# Editing a minibinder against a TIGR01244 family phosphatase

The target was a TIGR01244 family phosphatase from Alphaproteobacteria.

Target sequence: MTIKTLTPTLSVSPQVLPQQVAHLAKSGFKSIICNLPDGECGPGQPGFDQIAEAAKAAGMQSAYLPIVPGQAGPSEAAAFRDLLASLPTPIIAFCRSGNRSASLWTMSQSVRA

Starting binder sequence: SALLERFMAKIERLASKMTSEEMFSIIREMEMADLSDEDHSILLKMVQKYHQQYEAREAARQHHHHQQQ

A model of the two together, with the target as the first chain:
């Protein structure tokens, strides 16, 4: 997978699988945010619960903020901002391609605390 | 691509007044379009740049207490 660094504390990536989470922890990530809604990629998609379980096992915090394509607005942007402010850094956020996570970060910068 | 150029033209037309509302609307439209990852990244940077410029101009206007008539 190709990880894209947006800031010193935030990276985005395509879909993260549970078996990849330990490697991300070894690379230094302290938190993972799942922006990929459960079921979007079909019945073979690991659910957020499997990501959270893998994160816990690897000593990472996890958060679930699912974004349906084209549906993010001020509420979702504010929620993402709050996660970025509260979670241990560095953070990796993912969706199917990483584009929604990057968009959400851009939107989060426009909402005021 | 033709899709990329269409979005770029739209963003340029809105550049001087790229409010948060306009940025969110364009981003939602981009997510529904069949854009490559590269084109999406290009457009997102453009939208972000113009929004940041707009916010800076609005911050400067607030120092003058919006005395425009």
């Amino acid at each position: 997978m190709t990880i894209k660094t947006l800031t010193p504390t935030l990276s985005v990536s395509p879909q993260v699988l549970p078996q990849q989470v330990a490697h991300l922890a070894k690379s230094g990530f302290k938190s993972i945010i799942c922006n990929l809604p459960d079921g979007e990629c079909g019945p073979g998609q690991p659910g957020f619960d499997q990501i959270a379980e893998a994160a816990k096992a690897a000593g990472m915090q996890s958060a679930y903020l699912p974004i349906v394509p084209g549906q993010a607005g001020p509420s979702e942007a504010a929620a993402f901002r709050d996660l970025l402010a509260s979670l241990p850094t560095p953070i990796i956020a993912f969706c199917r391609s990483g584009n929604r996570s990057a968009s959400l970060w851009t939107m989060s910068q426009s909402v005021r605390a | 691509s033709a899709l990329l150029e269409r979005f770029m033209a739209k963003i340029e037309r809105l550049a001087s007044k790229m409010t948060s509302e306009e940025m969110f609307s364009i981003i939602r439209e981009m997510e529904m379009a069949d854009l490559s990852d590269e084109d999406h990244s290009i457009l997102l940077k453009m939208v972000q740049k113009y929004h940041q410029q707009y916010e800076a101009r609005e911050a400067a206007r607030q120092h003058h207490h919006h005395q425009q008539q």

All structures and binding outcomes described here came from computation, not from experiment.

## 1. Glu22 to Val and Ser41 to Asp

The binder's Glu22, in helix 2, had no steady contact with the target, while Ser41, in helix 3, grazed the target's Lys4. With Val and Asp in their places, the modelled interaction got stronger, and this candidate became the running best.

Asp41 formed a salt bridge with Lys4, whereas Val22 stayed out of contact. The new charge pair was the likelier cause, although neither edit was tried alone.

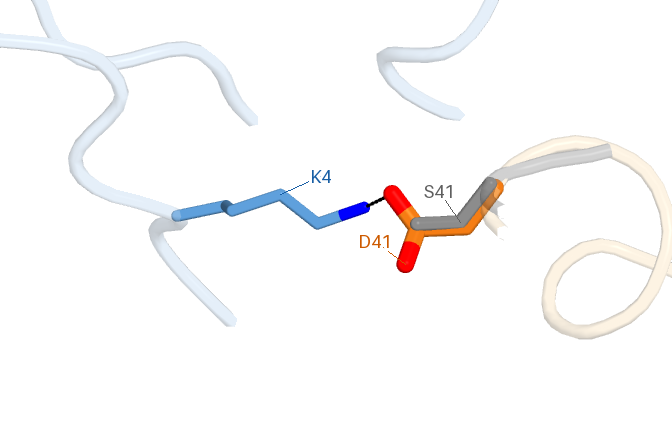
Ser41 to Asp beside the target's Lys4, with the old side chain gray, the new one orange and the target blue. The close-ups each come from a single predicted structure, whose polar contacts are dashed; the text follows the consensus of the predictions, so the two can differ.

## 2. Leu44 to Ala and Gln48 to Thr

Both edits shortened side chains in helix 3. Leu44 had rested against the target's Ala102, Ser103 and Thr106, and Gln48 had touched Trp105 and Thr106 while hydrogen bonding to Gln109. Predicted affinity was far lower.

Ala44 made no lasting contact, and Thr48 reached only Thr106. The smaller residues probably left this face of the target's helix poorly covered.

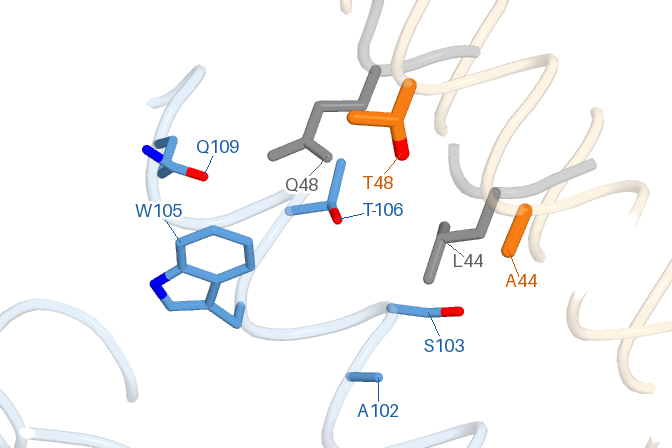
Leu44 to Ala and Gln48 to Thr, with the target's Ala102, Ser103, Trp105, Thr106 and Gln109.

## 3. Asp37 to Leu and Gln52 to Lys

In helix 3, Asp37 had hydrogen bonded to the target's Asn99, and Gln52 had no regular partner. The modelled interaction became much stronger, so both edits joined Val22 and Asp41 in the running best.

Leu37 nestled against the target's Lys4, Val12, Gly98 and Asn99, while Lys52 made no steady contact. Elsewhere, the binder's Ile27 and Glu31 picked up the target's Ser103. Burying a nonpolar side chain near Val12 plausibly outweighed the lost hydrogen bond, though the edit was not isolated.

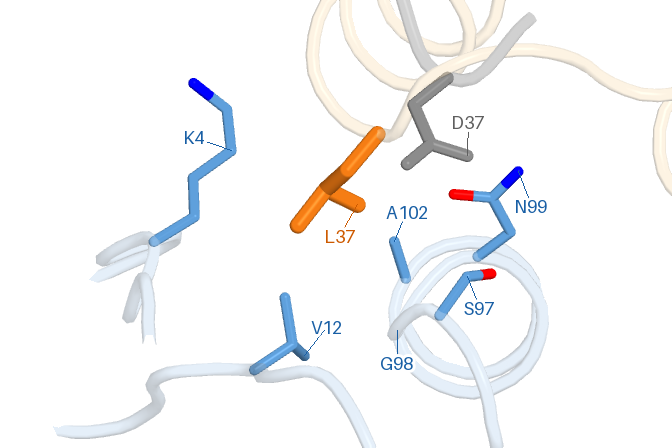
Asp37 to Leu among the target's Lys4, Val12, Gly98 and Asn99.

## 4. Phe24 to Met and Arg28 to Pro

In helix 2, Phe24 had lain against the target's Gly73, Pro74 and Met107. Arg28 had covered Gly70 and hydrogen bonded to the backbone of Ala72. The pair of edits left predicted affinity much lower.

Met24 lost Gly73, and Pro28 kept only Gly70. Proline lacks the amide hydrogen that a helix needs, so it may also have distorted the binder.

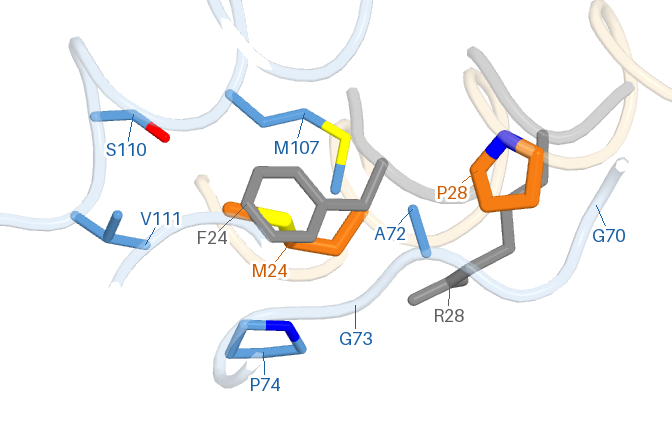
Phe24 to Met and Arg28 to Pro near the target's Gly70, Ala72, Gly73, Pro74 and Met107.

## 5. Phe24 to Gln and Glu31 to Phe

This candidate exchanged the ring beside the target's Pro74 for an amide and put a ring at position 31, also in helix 2. Glu31 had leaned on the target's Arg100 and Ser103, hydrogen bonding to Ser103 and the Gly70 backbone. The modelled interaction was far weaker.

No reliable binding arrangement emerged, so new contacts could not be assigned. Phenylalanine's side chain could not have supplied glutamate's hydrogen bonds, which may have contributed.

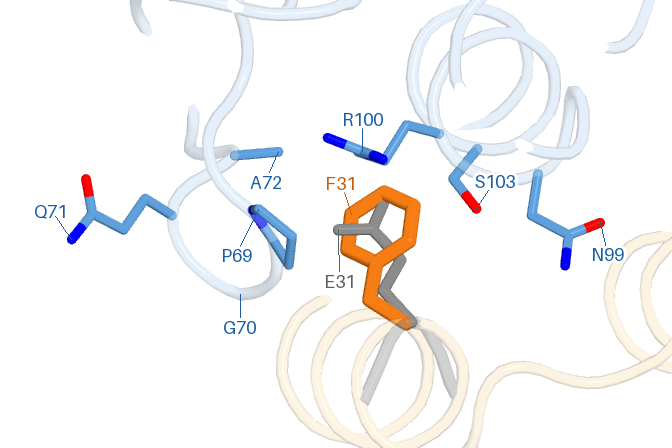
Glu31 to Phe, with the target's Gly70, Arg100 and Ser103.

## 6. Phe24 to Arg and Leu35 to Phe

Another edit to Phe24, at the target's Gly73, Pro74 and Met107, accompanied one in the loop between helices 2 and 3. There, the backbone of Leu35 had hydrogen bonded to the target's Asn99. Predicted affinity was essentially unchanged, and the running best stood.

Arg24 still touched Pro74 and Met107, and Phe35 preserved the backbone bond. The binder's Arg28 moved its hydrogen bond from the target's Ala72 to Gly70, and the binder's Asp34 gained a salt bridge with the target's Arg96. Arginine's long carbon chain may have partly replaced the ring, with the new bridge offsetting any loss.

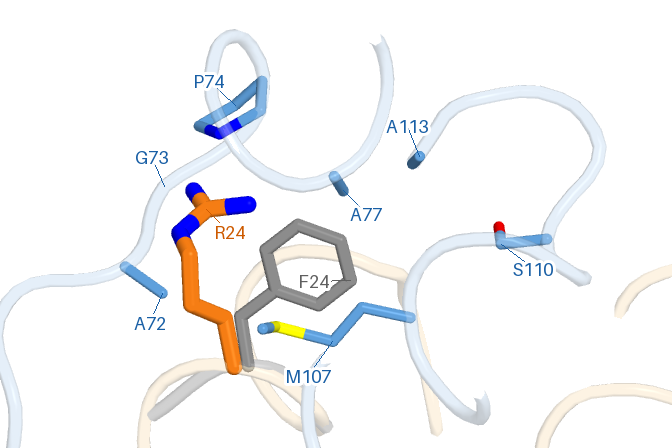
Phe24 to Arg beside the target's Gly73, Pro74 and Met107.

## 7. Ile27 to Met and Glu38 to Asp

Ile27, in helix 2, had contacted the target's Ser103 and Met107, while Glu38, in helix 3, had formed a salt bridge with Lys4. Together, the edits made the modelled interaction much weaker.

Met27 shifted from Ser103 to Thr106, and Asp38 kept the bridge. However, the binder's Glu31 and His40 lost hydrogen bonds to the target's Ser103 and Asn99, respectively, and Leu37 left the target's Val12. Even these conservative edits apparently disturbed the surrounding fit.

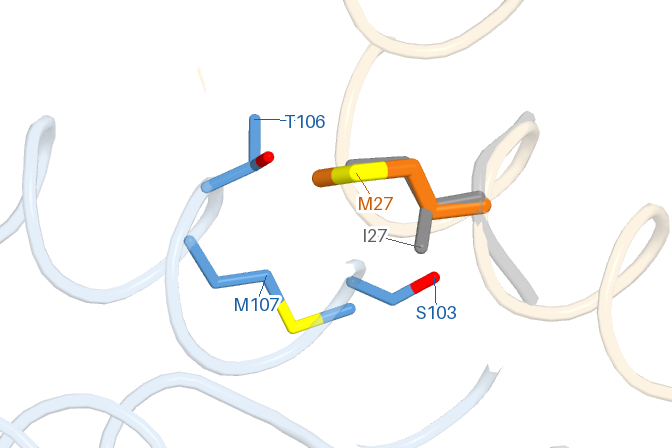
Ile27 to Met, with the target's Ser103, Thr106 and Met107.

## 8. Phe24 to Tyr and Leu44 to Phe

Both side chains grew: Phe24 at the target's Pro74 and Met107, and Leu44 at Ala102, Ser103 and Thr106. Predicted affinity fell sharply.

The binder could not be placed with confidence. Crowding against the target's helix at position 44 was one possible cause, but the two edits could not be separated.

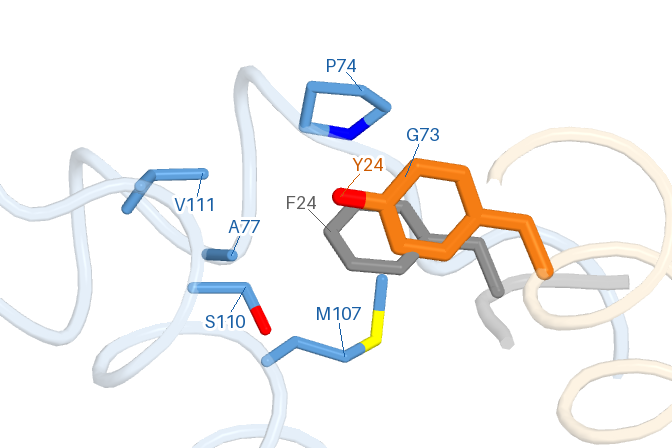
Phe24 to Tyr near the target's Gly73, Pro74 and Met107.

## 9. His40 to Ile and Leu44 to Ile

His40, in helix 3, had rested on the target's Asn99 and hydrogen bonded to its backbone and to Ser103. Leu44 sat one turn along, against Ala102, Ser103 and Thr106. With isoleucine at both positions, the modelled interaction weakened greatly.

Ile40 touched Asn99 without hydrogen bonding, while Ile44 retained leucine's partners and added Trp105. The extra packing seemingly could not replace histidine's polar contacts, although isoleucine's branching at position 44 may also have cost something.

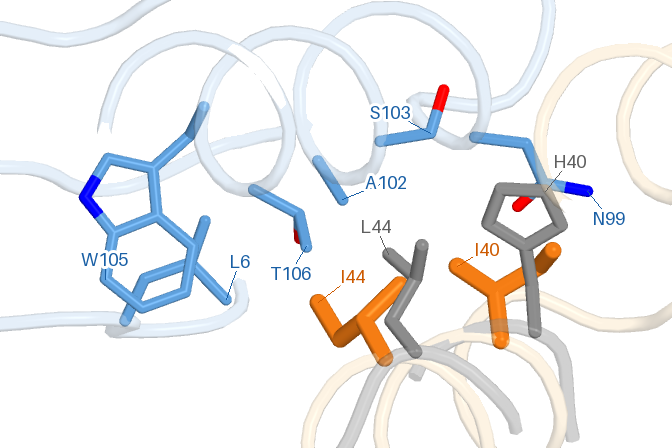
His40 to Ile and Leu44 to Ile, with the target's Asn99, Ala102, Ser103, Trp105 and Thr106.

## 10. Arg28 to Tyr and Glu31 to Asp

These helix 2 residues had hydrogen bonded to a target loop, Arg28 to the backbone of Ala72 and Glu31 to that of Gly70. The candidate had far lower predicted affinity.

Tyr28 merely lay against Gly70, and Asp31 kept only the hydrogen bond to the target's Ser103. Aspartate, one carbon shorter, was probably unable to span both loop and helix.

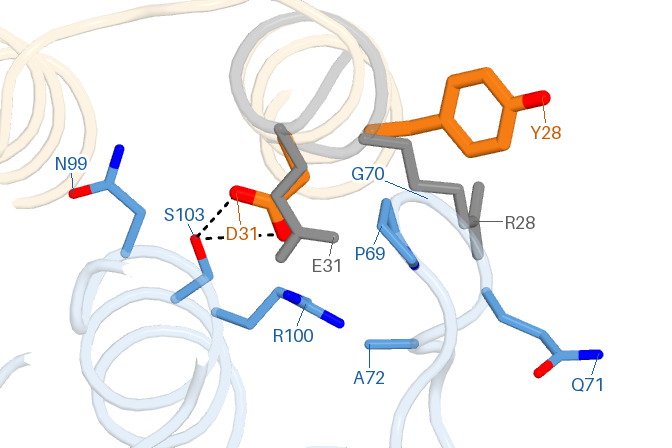
Arg28 to Tyr and Glu31 to Asp near the target's Gly70, Ala72, Arg100 and Ser103.

## 11. Ser20 to Asp and His40 to Thr

Ser20, in helix 2, had only brushed the target's Ser110, whereas His40 had linked Asn99 and Ser103. The modelled interaction got weaker.

Asp20 remained peripheral. Thr40 hydrogen bonded to Asn99 but missed Ser103, which the binder's Glu31 also released. As with isoleucine, losing the link from position 40 to Ser103 was a plausible cause.

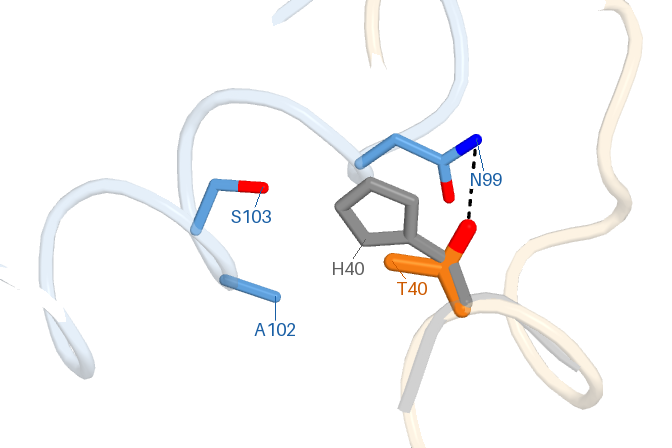
His40 to Thr, with the target's Asn99, Ala102 and Ser103.

## 12. Phe24 to Tyr and Glu38 to Arg

One edit added a hydroxyl to the ring at the target's Gly73, Pro74 and Met107. The other reversed the charge of Glu38, a partner of the target's Lys4. Predicted affinity came out much lower.

Tyr24 kept the ring's contacts and added hydrogen bonds to Ser110 and the Met107 backbone. Arg38 lost hold of the target, and the binder's Lys45 now lay near the like-charged Lys4. Unfavorable electrostatics seemed the likelier explanation, though tyrosine was not cleared.

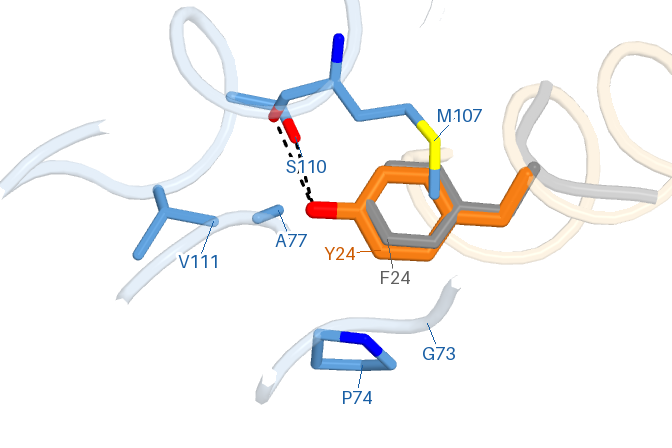
Phe24 to Tyr, with the target's Gly73, Pro74, Met107 and Ser110.

## 13. Glu31 to Ala and Gln48 to Glu

Glu31 had engaged the target's Gly70, Arg100 and Ser103, while Gln48 by this stage touched only Thr106. A far weaker modelled interaction followed.

Ala31 scarcely reached Gly70, and Glu48 only skimmed Trp105 and Thr106. Removing the carboxylate that joined the target's loop and helix probably mattered, consistent with the aspartate and phenylalanine candidates.

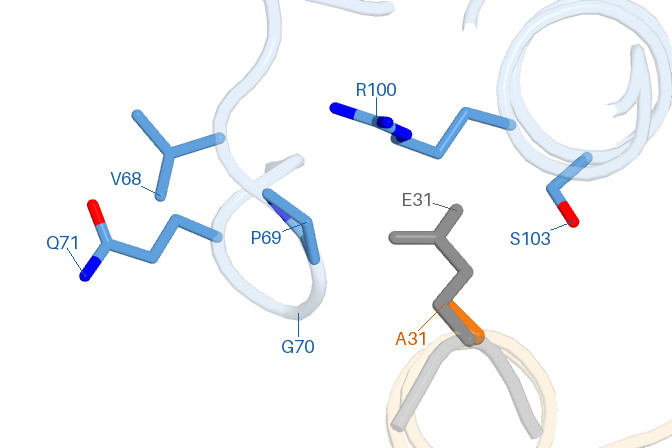
Glu31 to Ala beside the target's Gly70, Arg100 and Ser103.

## 14. Arg28 to Glu and Glu38 to Trp

Arg28 had donated a hydrogen bond to the target's Ala72 backbone, and Glu38 had paired with Lys4. Replacing both lowered predicted affinity substantially.

Glu28 touched only Gly70, and Trp38 lay against Lys4 with no salt bridge. A carboxylate cannot donate a hydrogen bond and tryptophan carries no charge, so either loss could have contributed.

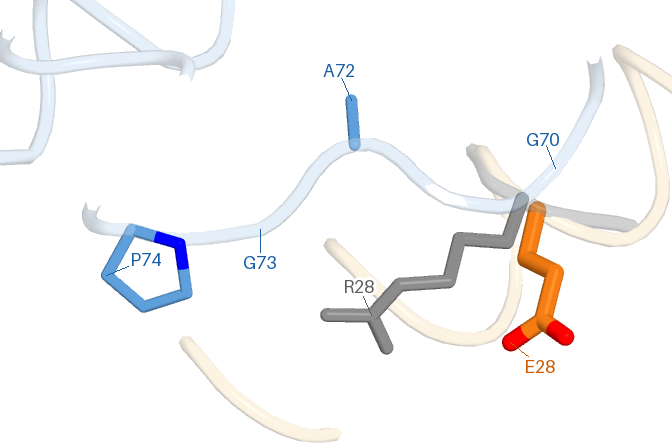
Arg28 to Glu near the target's Gly70 and Ala72.

## 15. Ser36 to Thr and Glu38 to Arg

The loop residue Ser36 had made only glancing contact with the target's Asn99, and Glu38 had bridged to Lys4. The modelled interaction was much weaker.

Thr36 behaved like serine, but Arg38 found no steady partner, and the binder's Leu37 slipped off Lys4. Seeing this outcome with different companion edits strengthened the inference that a positive charge was unwelcome at position 38.

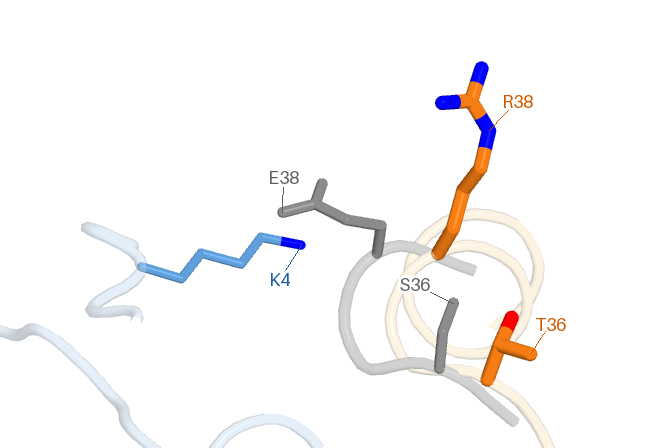
Ser36 to Thr and Glu38 to Arg, with the target's Lys4.

## 16. Arg28 to Gln and Leu44 to Ile

Arg28 had met the target's Gly70 and Ala72, and Leu44 had covered Ala102, Ser103 and Thr106. For this pair, predicted affinity was far lower.

Gln28 preserved arginine's contacts, hydrogen bond included. Ile44 lost Ala102, and the binder's Glu31 lost its bond to Gly70. These modest shifts did not fully explain so large a drop.

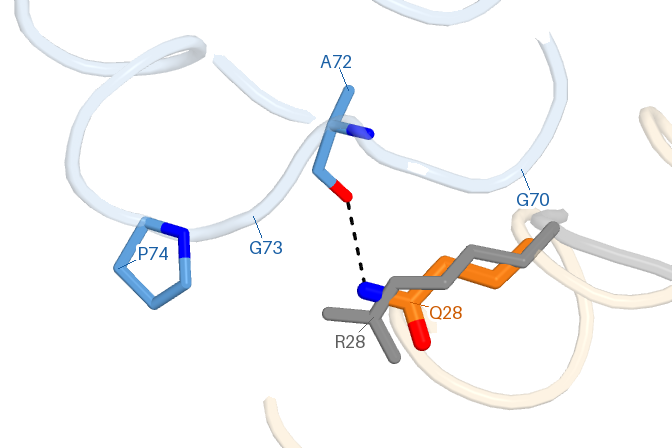
Arg28 to Gln, with the target's Gly70 and Ala72.

## 17. Phe24 to Thr and Leu44 to His

Polar residues replaced the hydrophobic side chains facing the target's Pro74 and Met107 from helix 2, and Ala102, Ser103 and Thr106 from helix 3. The modelled interaction became far weaker.

The prediction settled on no trustworthy placement. Giving up nonpolar packing on both helices at once was a likely reason.

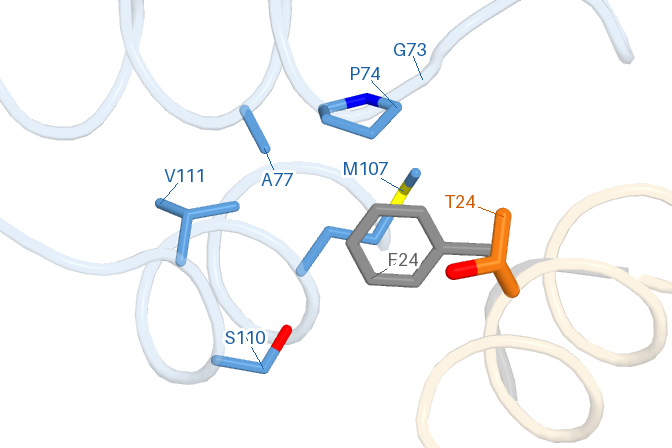
Phe24 to Thr, laid onto the earlier design's pose, near the target's Gly73, Pro74 and Met107.

## What the predictions favored

The best design overall was candidate 3, carrying Val22, Leu37, Asp41 and Lys52. Its interface was confidently modelled, and its predicted affinity was far higher than that of the starting binder.

Final sequence: SALLERFMAKIERLASKMTSEVMFSIIREMEMADLSLEDHDILLKMVQKYHKQYEAREAARQHHHHQQQ

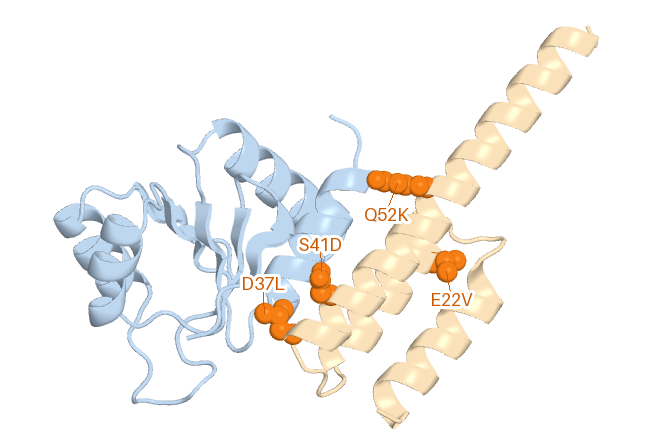
The final complex, with the target pale blue, the binder pale orange and side chains that differ from the start as orange spheres.

Because edits came in pairs, preferences at single positions remained inferences. Around the target's Lys4, the predictions favored acidic binder residues, Glu38 and Asp41, alongside a nonpolar Leu37 reaching the target's Val12. They also favored side chains long enough to hydrogen bond across neighboring target features: Glu31 to Gly70 and Ser103, and His40 to Asn99 and Ser103.

Packing relied on the binder's Leu44 against the target's Ala102, Ser103 and Thr106, on Ile27 against Met107, and on Phe24 against Pro74 and Met107. Position 24 tolerated arginine when paired with Phe35. The binder's Arg28 and Met32 covered the target's loop around Gly70, and Gln48 met Thr106.

The predictions argued against a positive charge at binder position 38, shorter or nonpolar residues at 31 and 40, and proline in helix 2. Every candidate that replaced Arg28 or Leu44 had much lower predicted affinity, even when most contacts survived.